# Side-chain changes in a minibinder against phosphoglycolate phosphatase

Target, phosphoglycolate phosphatase from Pseudomonadota: MRKTIIWDLDNTLYFETEEYKNKLNEATAAAAIKEFNVPLDFKEATKKVKESYATYRDGLEIFSREYGIPHKDLYVSYHNYKSELVKTIAPYEGLLENLKSLQCPQYVFSTSSKDICEKILKHIGLYDFFTDKFYSVEDFDVYKKNESPDVYTRLCQTIGINPQECIFVDDSYSNLDFAKQCGMTTIRIYYGNNSAKDMPFIDSAYKGIEECIAGLKKDYGC

Starting binder, 63 residues: MTEKDQELFDRFRAANEERGIVLSDLEVVIFIEAMFNGQMDPDDAEDWDIALDGVEKWVAENR

The two are predicted to dock like this:
């Protein structure tokens, strides 16, 4: 029985450069000041974004907790800025043809907002391939993939498949931990200097999308 | 794991232990992924202070 592949989008079907990540963090700091009138200068707001990552594992949460800004408003503002950066994403050459060569059903599941998922998929040439087969955390009324196994169970229910029939591909240790708790096969994709630390909740790890697709064919019969 | 990645892992664990905080392997990898995967600079002393203060706050709220 062939398994179903569920792909993360960000830093999985495209590479997130250091510049791209830095611009998103700067945009978060600027939005806090300009859109939400947080009484900080830019240097202070940038430090708050770092503190948010350090304490809450995301760049937004501190502004909700300390300044009373609803998390949804921060999420919307963040994705408005991300929308302006989508054009800077470099699509992987030949990725569509490589994905088509896999013999397994394929879906996308992302922390990006639904409209940003669509915009990215269109930009990298994968939208037609994933029409009606991409999901955002918004589809499940959450903002993250790393808070419980529940969202993975609900995703599988929506698709109409058991978690044990799924291969979940993501670059994040915390997302993979929760996907494994749901009973999925878990694959870590990694790049550059990010290590492939061997954790019991990761069934396989591949360096980059090309090796991951080759591994799916060789090791998983896709 | 690369030698450089193992060095960061060991440094992060040791720095928290110096502050009286014992982290599991999973906690260390998740914090590094949240902090030192482009968010902060592991060669910057101020960023290390922010990172370690953040772990302290996380522990206070979640343990």

Binder helix 2 lies against target Arg57, Ser172 to Ser174, Met199 and Phe201. Helix 3 follows target Lys47 to Thr55, while helix 1 reaches the loop around target Ser195.

All structures are computed, and each verdict on binding is a prediction from a modelled interface, not a measurement. Each variant makes one change to the parent, the best design so far. Residues belong to the binder unless marked as the target's.

## Leucine in place of Ile30

Before ordering this variant, should we expect binding to suffer?

Prediction: No, it is essentially neutral. Leucine keeps this helix 2 position against target Arg57 and Ser174 and adds target Tyr173, without evident benefit. The starting design remains the parent.

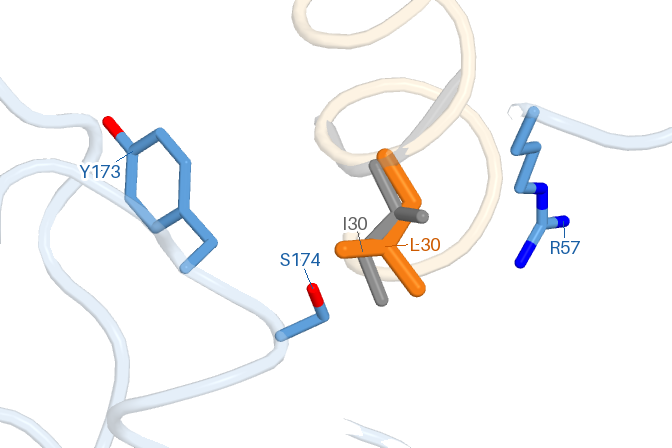
Leucine (orange) in place of Ile30 (gray), with target Arg57, Tyr173 and Ser174 (blue). Here and below, any dashes link polar atoms that lie close in one sampled model; the discussion ignores those that don't recur across predictions.

## Tryptophan in place of Ile50

Is this change enhancing, neutral or detrimental for affinity?

Prediction: Strongly detrimental. On helix 3, isoleucine rests against target Lys47, Lys50 and Glu51. Tryptophan loses the glutamate contact, and Asp47 stops packing against target Lys50. The bulky ring probably fits poorly, and a new salt bridge from Glu46 to target Lys47 does not compensate.

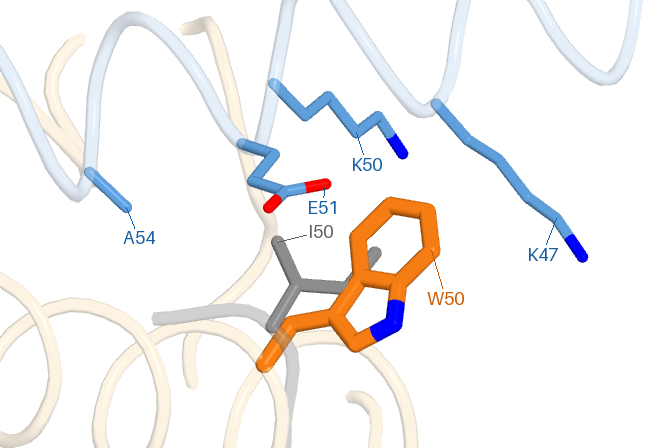
Tryptophan in place of Ile50, with target Lys47, Lys50 and Glu51.

## Glycine in place of Asn37

Does this change raise, lower or preserve binding?

Prediction: It preserves binding. The hydrogen bond to target Asn194 disappears and seems dispensable. The bond to target Lys21, made through the binder's backbone, survives.

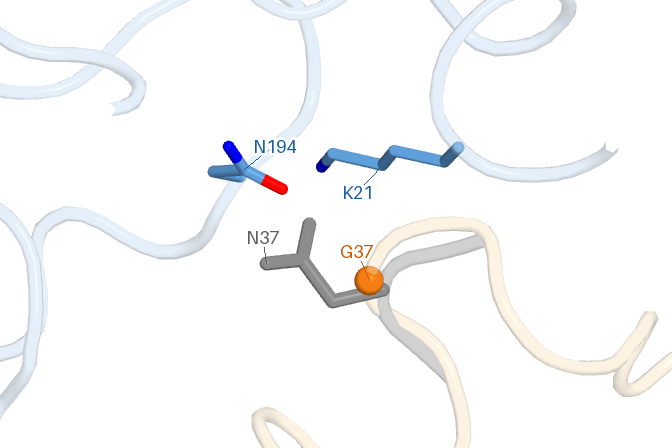
Glycine in place of Asn37, with target Lys21 and Asn194.

## Arginine in place of Asp25

What is the likely effect of reversing this charge?

Prediction: Likely no real change. Aspartate only grazes target Lys197 and Met199, whereas the longer arginine hydrogen-bonds to the backbone of target Asp198. Lost helix 1 contacts with target Ser195 and Lys197 may offset that gain.

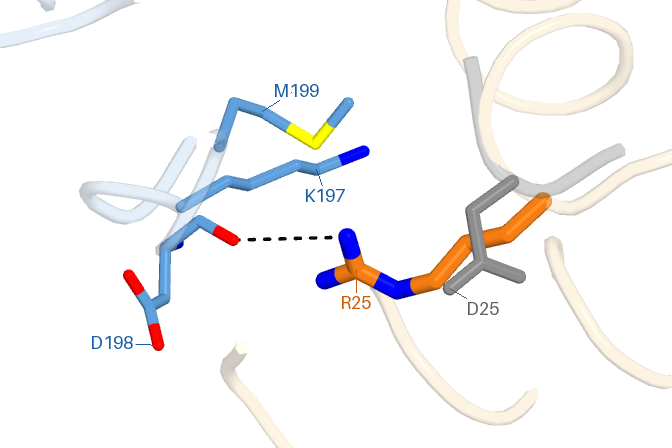
Arginine in place of Asp25, with target Lys197, Asp198 and Met199.

## Glycine in place of Glu61

Does this change favour or disfavour binding?

Prediction: It does neither. Glycine gives up a salt bridge to target Arg65, suggesting that this helix 3 charge pair contributes little.

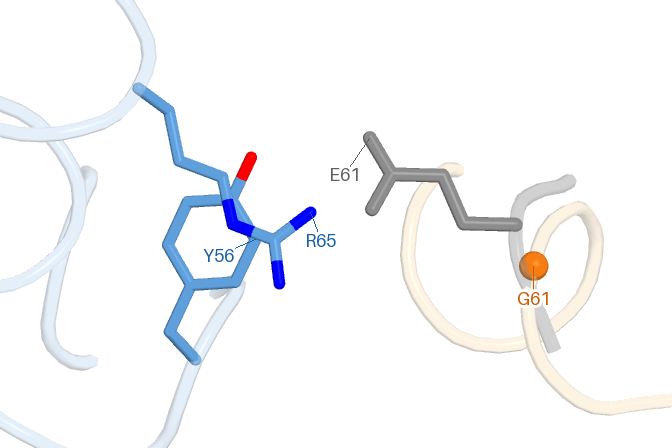
Glycine in place of Glu61, with target Tyr56 and Arg65.

## Leucine in place of Phe9

Should we expect a boost in binding?

Prediction: No, expect no change. This helix 1 position loses contact with target Lys197, and Trp58 leaves target Arg57. Meanwhile, Glu61 gains a hydrogen bond and packing with target Tyr56, perhaps balancing the losses.

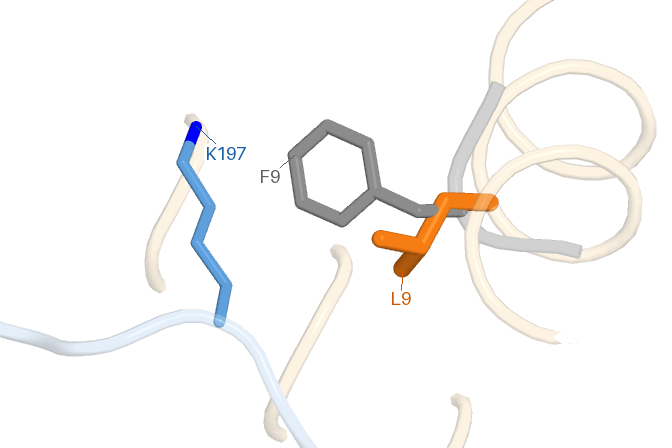
Leucine in place of Phe9, with target Lys197.

## Threonine in place of Gly54

Would this change hurt binding?

Prediction: Yes, binding suffers badly. Glycine on helix 3 just brushes target Ala54 and Thr55. Threonine presses against both, but Met40 loses target Ala54 and Leu26 loses target Met199. The branched side chain may wedge the surfaces apart.

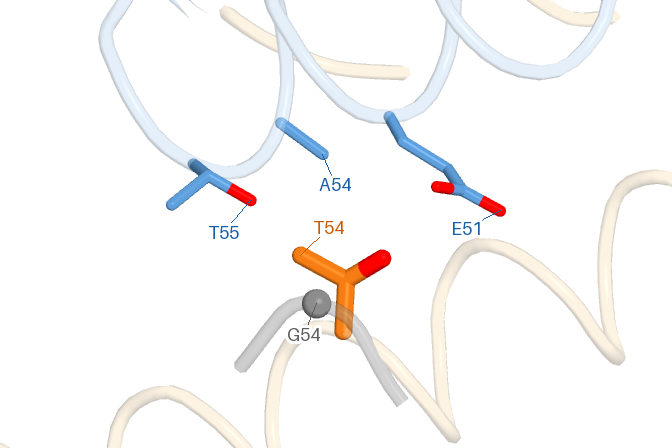
Threonine in place of Gly54, with target Ala54 and Thr55.

## Aspartate in place of Gly54

Is the effect on affinity enhancing, neutral or detrimental?

Prediction: Strongly detrimental. This variant cannot be placed reliably on the target, so contacts offer no explanation. Crowding is plausible, possibly compounded by repulsion from target Glu51.

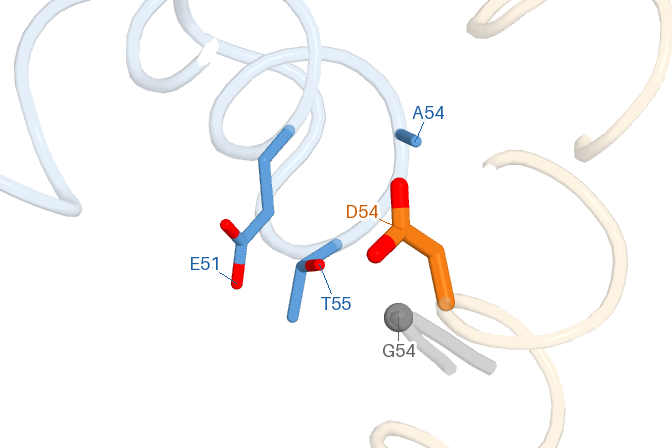
Aspartate in place of Gly54, with target Glu51, Ala54 and Thr55.

## Histidine in place of Asn37

Consider a ring here: does it raise, lower or preserve binding?

Prediction: It preserves binding. Histidine retains the hydrogen bonds to target Lys21 and Asn194 and adds packing against the latter. As with glycine, the side chain seems to matter little.

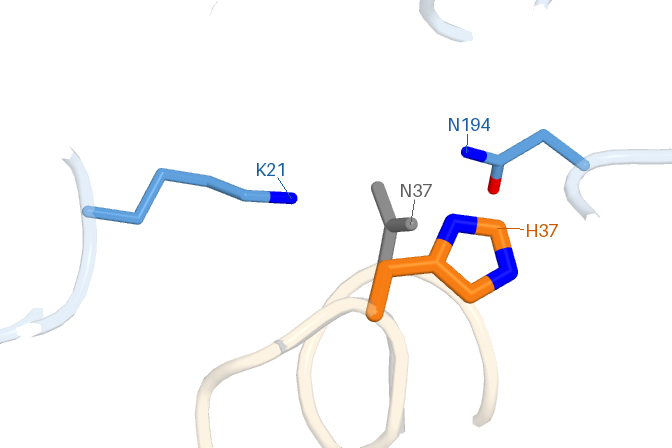
Histidine in place of Asn37, with target Lys21 and Asn194.

## Alanine in place of Leu26

What is this change likely to do?

Prediction: Likely a gain in binding. Leucine sits against target Met199 and Phe201, which alanine hardly reaches. However, Ile30 now meets target Tyr173, and Glu46 forms a salt bridge with target Lys47. The small, helix-favouring residue may let helix 2 settle better. This variant becomes the parent.

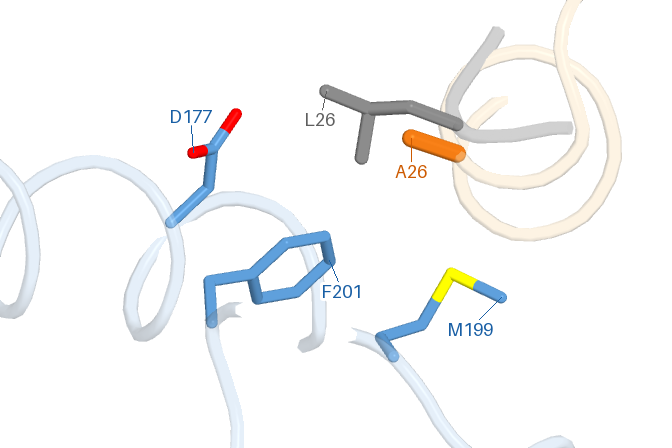
Alanine in place of Leu26, with target Met199 and Phe201.

## Leucine in place of Ile30, alongside Ala26

In the new parent, does this change favour or disfavour binding?

Prediction: It disfavours binding. Leucine keeps target Tyr173 and Ser174, but both it and Trp58 lose target Arg57. Isoleucine already reaches the tyrosine in this parent, which may explain why a previously neutral change now carries a cost.

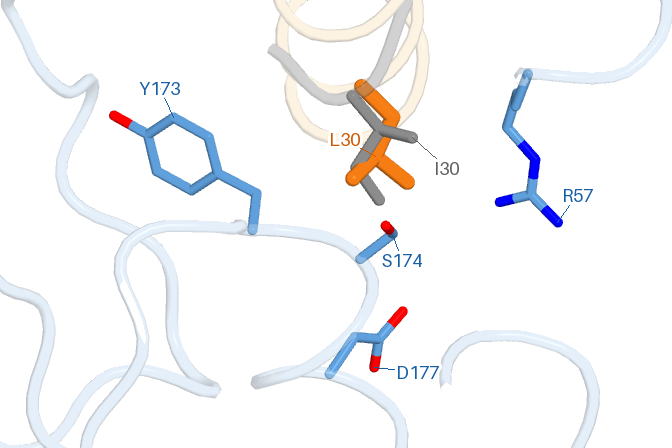
Leucine in place of Ile30, with target Arg57, Tyr173 and Ser174.

## Histidine in place of Glu33

Is a boost in binding to be expected?

Prediction: No, expect no change. Glutamate hydrogen-bonds to target Ser172 and the backbone of target Tyr173 and Ser174. Histidine bonds instead to the backbone of target Asp171 and still lies against target Ser172 and Tyr173, apparently an even trade.

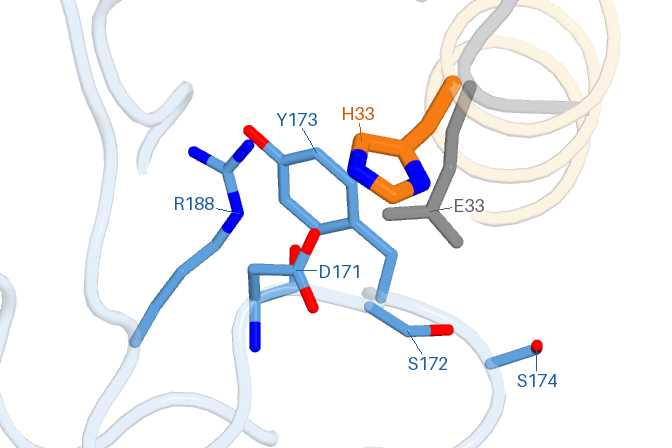
Histidine in place of Glu33, with target Asp171 to Ser174.

## Threonine in place of Asp5

Before this variant goes on an order sheet, does it hurt binding?

Prediction: No, it is essentially neutral. Aspartate skims target Asn194 and Ser195, while threonine hydrogen-bonds to the asparagine. Losing the salt bridge from Glu46 to target Lys47 may cancel any benefit.

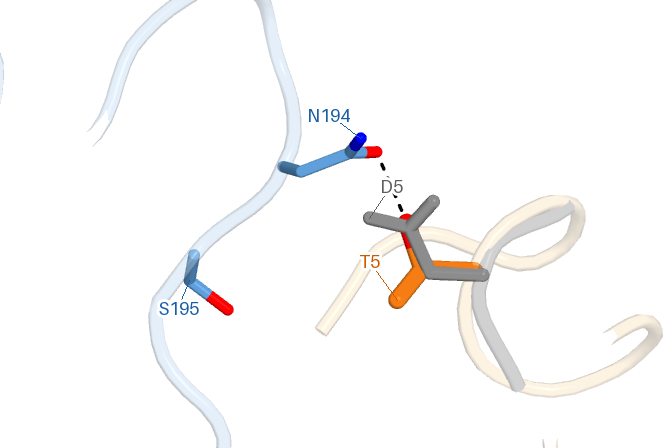
Threonine in place of Asp5, with target Asn194 and Ser195.

## Glutamine in place of Gly54

How should this change be classified: enhancing, neutral or detrimental?

Prediction: Strongly detrimental. Glutamine contacts target Glu51 and Ala54 and hydrogen-bonds to target Thr55. Yet Ala34, Met40 and Ile50 lose target Arg57, Ala54 and Lys50, respectively. Lack of room would account for all three replacements of this glycine.

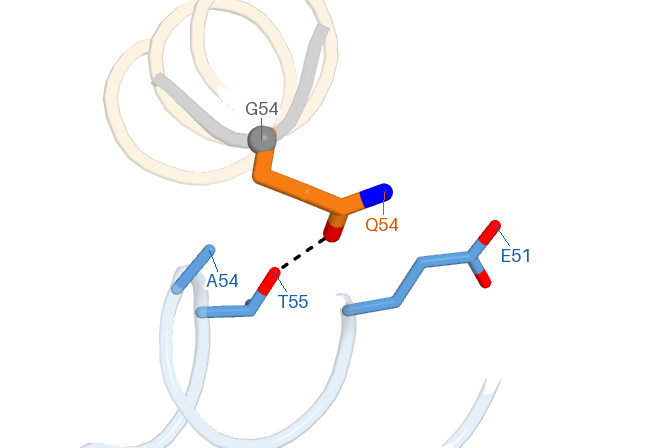
Glutamine in place of Gly54, with target Glu51, Ala54 and Thr55.

## Serine in place of Phe36

Does this helix 2 change raise, lower or preserve binding?

Prediction: It raises binding. Neither side chain has a lasting target contact, so the effect appears indirect. The Asn37 backbone switches its hydrogen bond from target Lys21 to target Asn25, Asn37 replaces Gln39 against target Tyr53, and Ala26 meets target Phe201. Removing the ring may let neighbouring residues reseat. This variant becomes the parent.

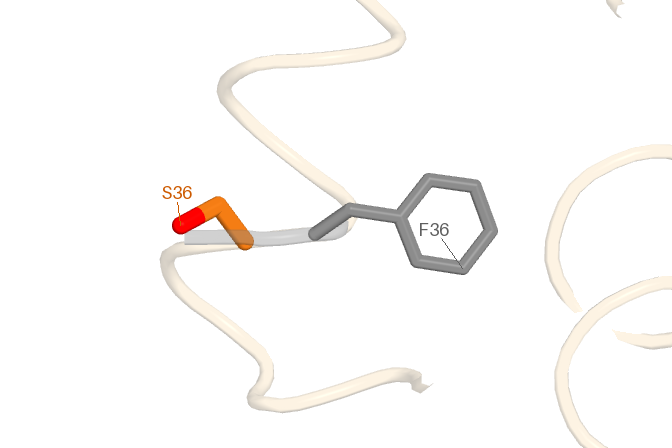
Serine in place of Phe36, with no target residue near enough to draw.

## Glutamine in place of Glu33

What is the likely effect of removing this charge?

Prediction: Likely no real change. Glutamine loses the hydrogen bonds to target Ser172 and Ser174, keeps the one to target Tyr173 and adds one to the backbone of target Asp171. As with histidine, hydrogen bonding seems sufficient without a negative charge.

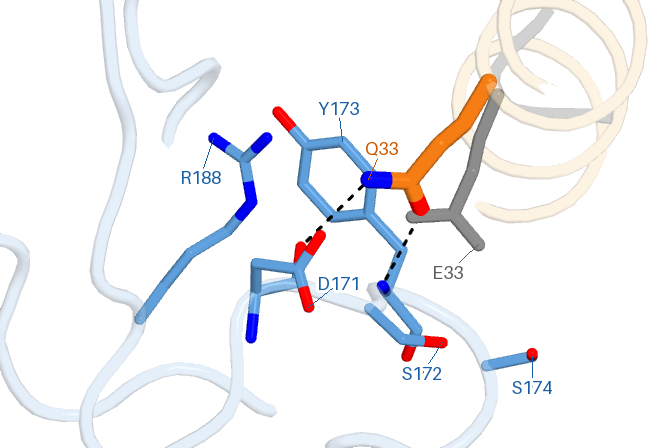
Glutamine in place of Glu33, with target Asp171 to Ser174.

## Glycine in place of Asp47

Is binding favoured or disfavoured by this change?

Prediction: Neither. Glycine loses the packing and salt bridge with target Lys50, and Glu46 parts from target Lys47. These helix 3 charge pairs may be worth little because water competes for them.

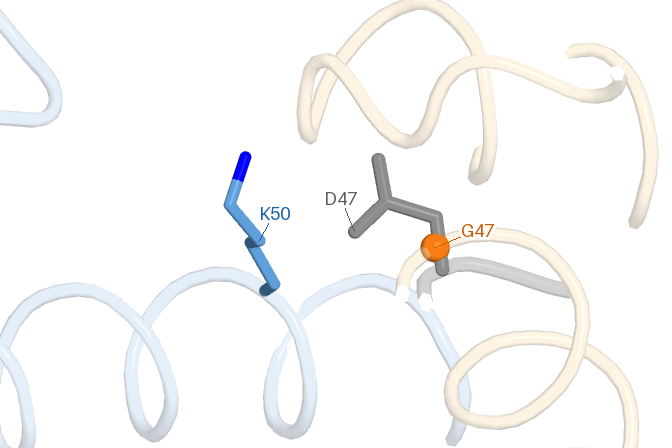
Glycine in place of Asp47, with target Lys50.

## The resulting design and what the target wants

The best design carries alanine in place of Leu26 and serine in place of Phe36, and is predicted to bind far better than the start.

Final sequence: MTEKDQELFDRFRAANEERGIVLSDAEVVIFIEAMSNGQMDPDDAEDWDIALDGVEKWVAENR

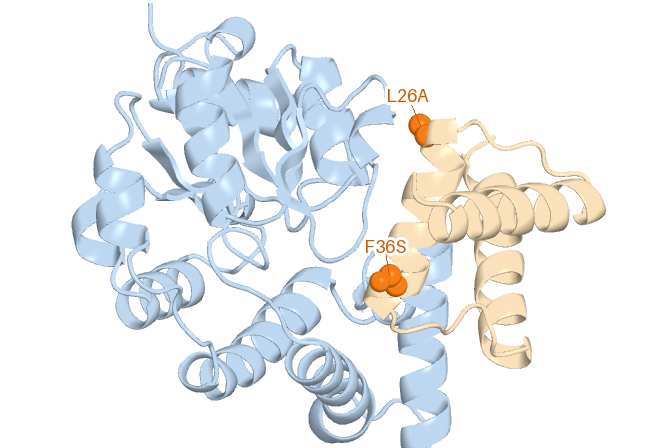
The final complex, with the target pale blue, the binder pale orange, and Ala26 and Ser36 as orange spheres.

The predictions favour fit over added contacts. On helix 3, they favour Gly54 opposite target Ala54 and Thr55, and aliphatic Ile50 across target Lys47, Lys50 and Glu51. On helix 2, they favour Ile30 between target Arg57 and Tyr173, small side chains at positions 26 and 36, and apparently a hydrogen-bonding residue at 33, charged or not.

The salt bridges from positions 47 and 61 each appear dispensable, and positions 5, 9, 25 and 37 tolerate the changes tried. The changes to avoid, by these predictions, are a side chain at 54, tryptophan at 50, and leucine at 30 once Ala26 is present.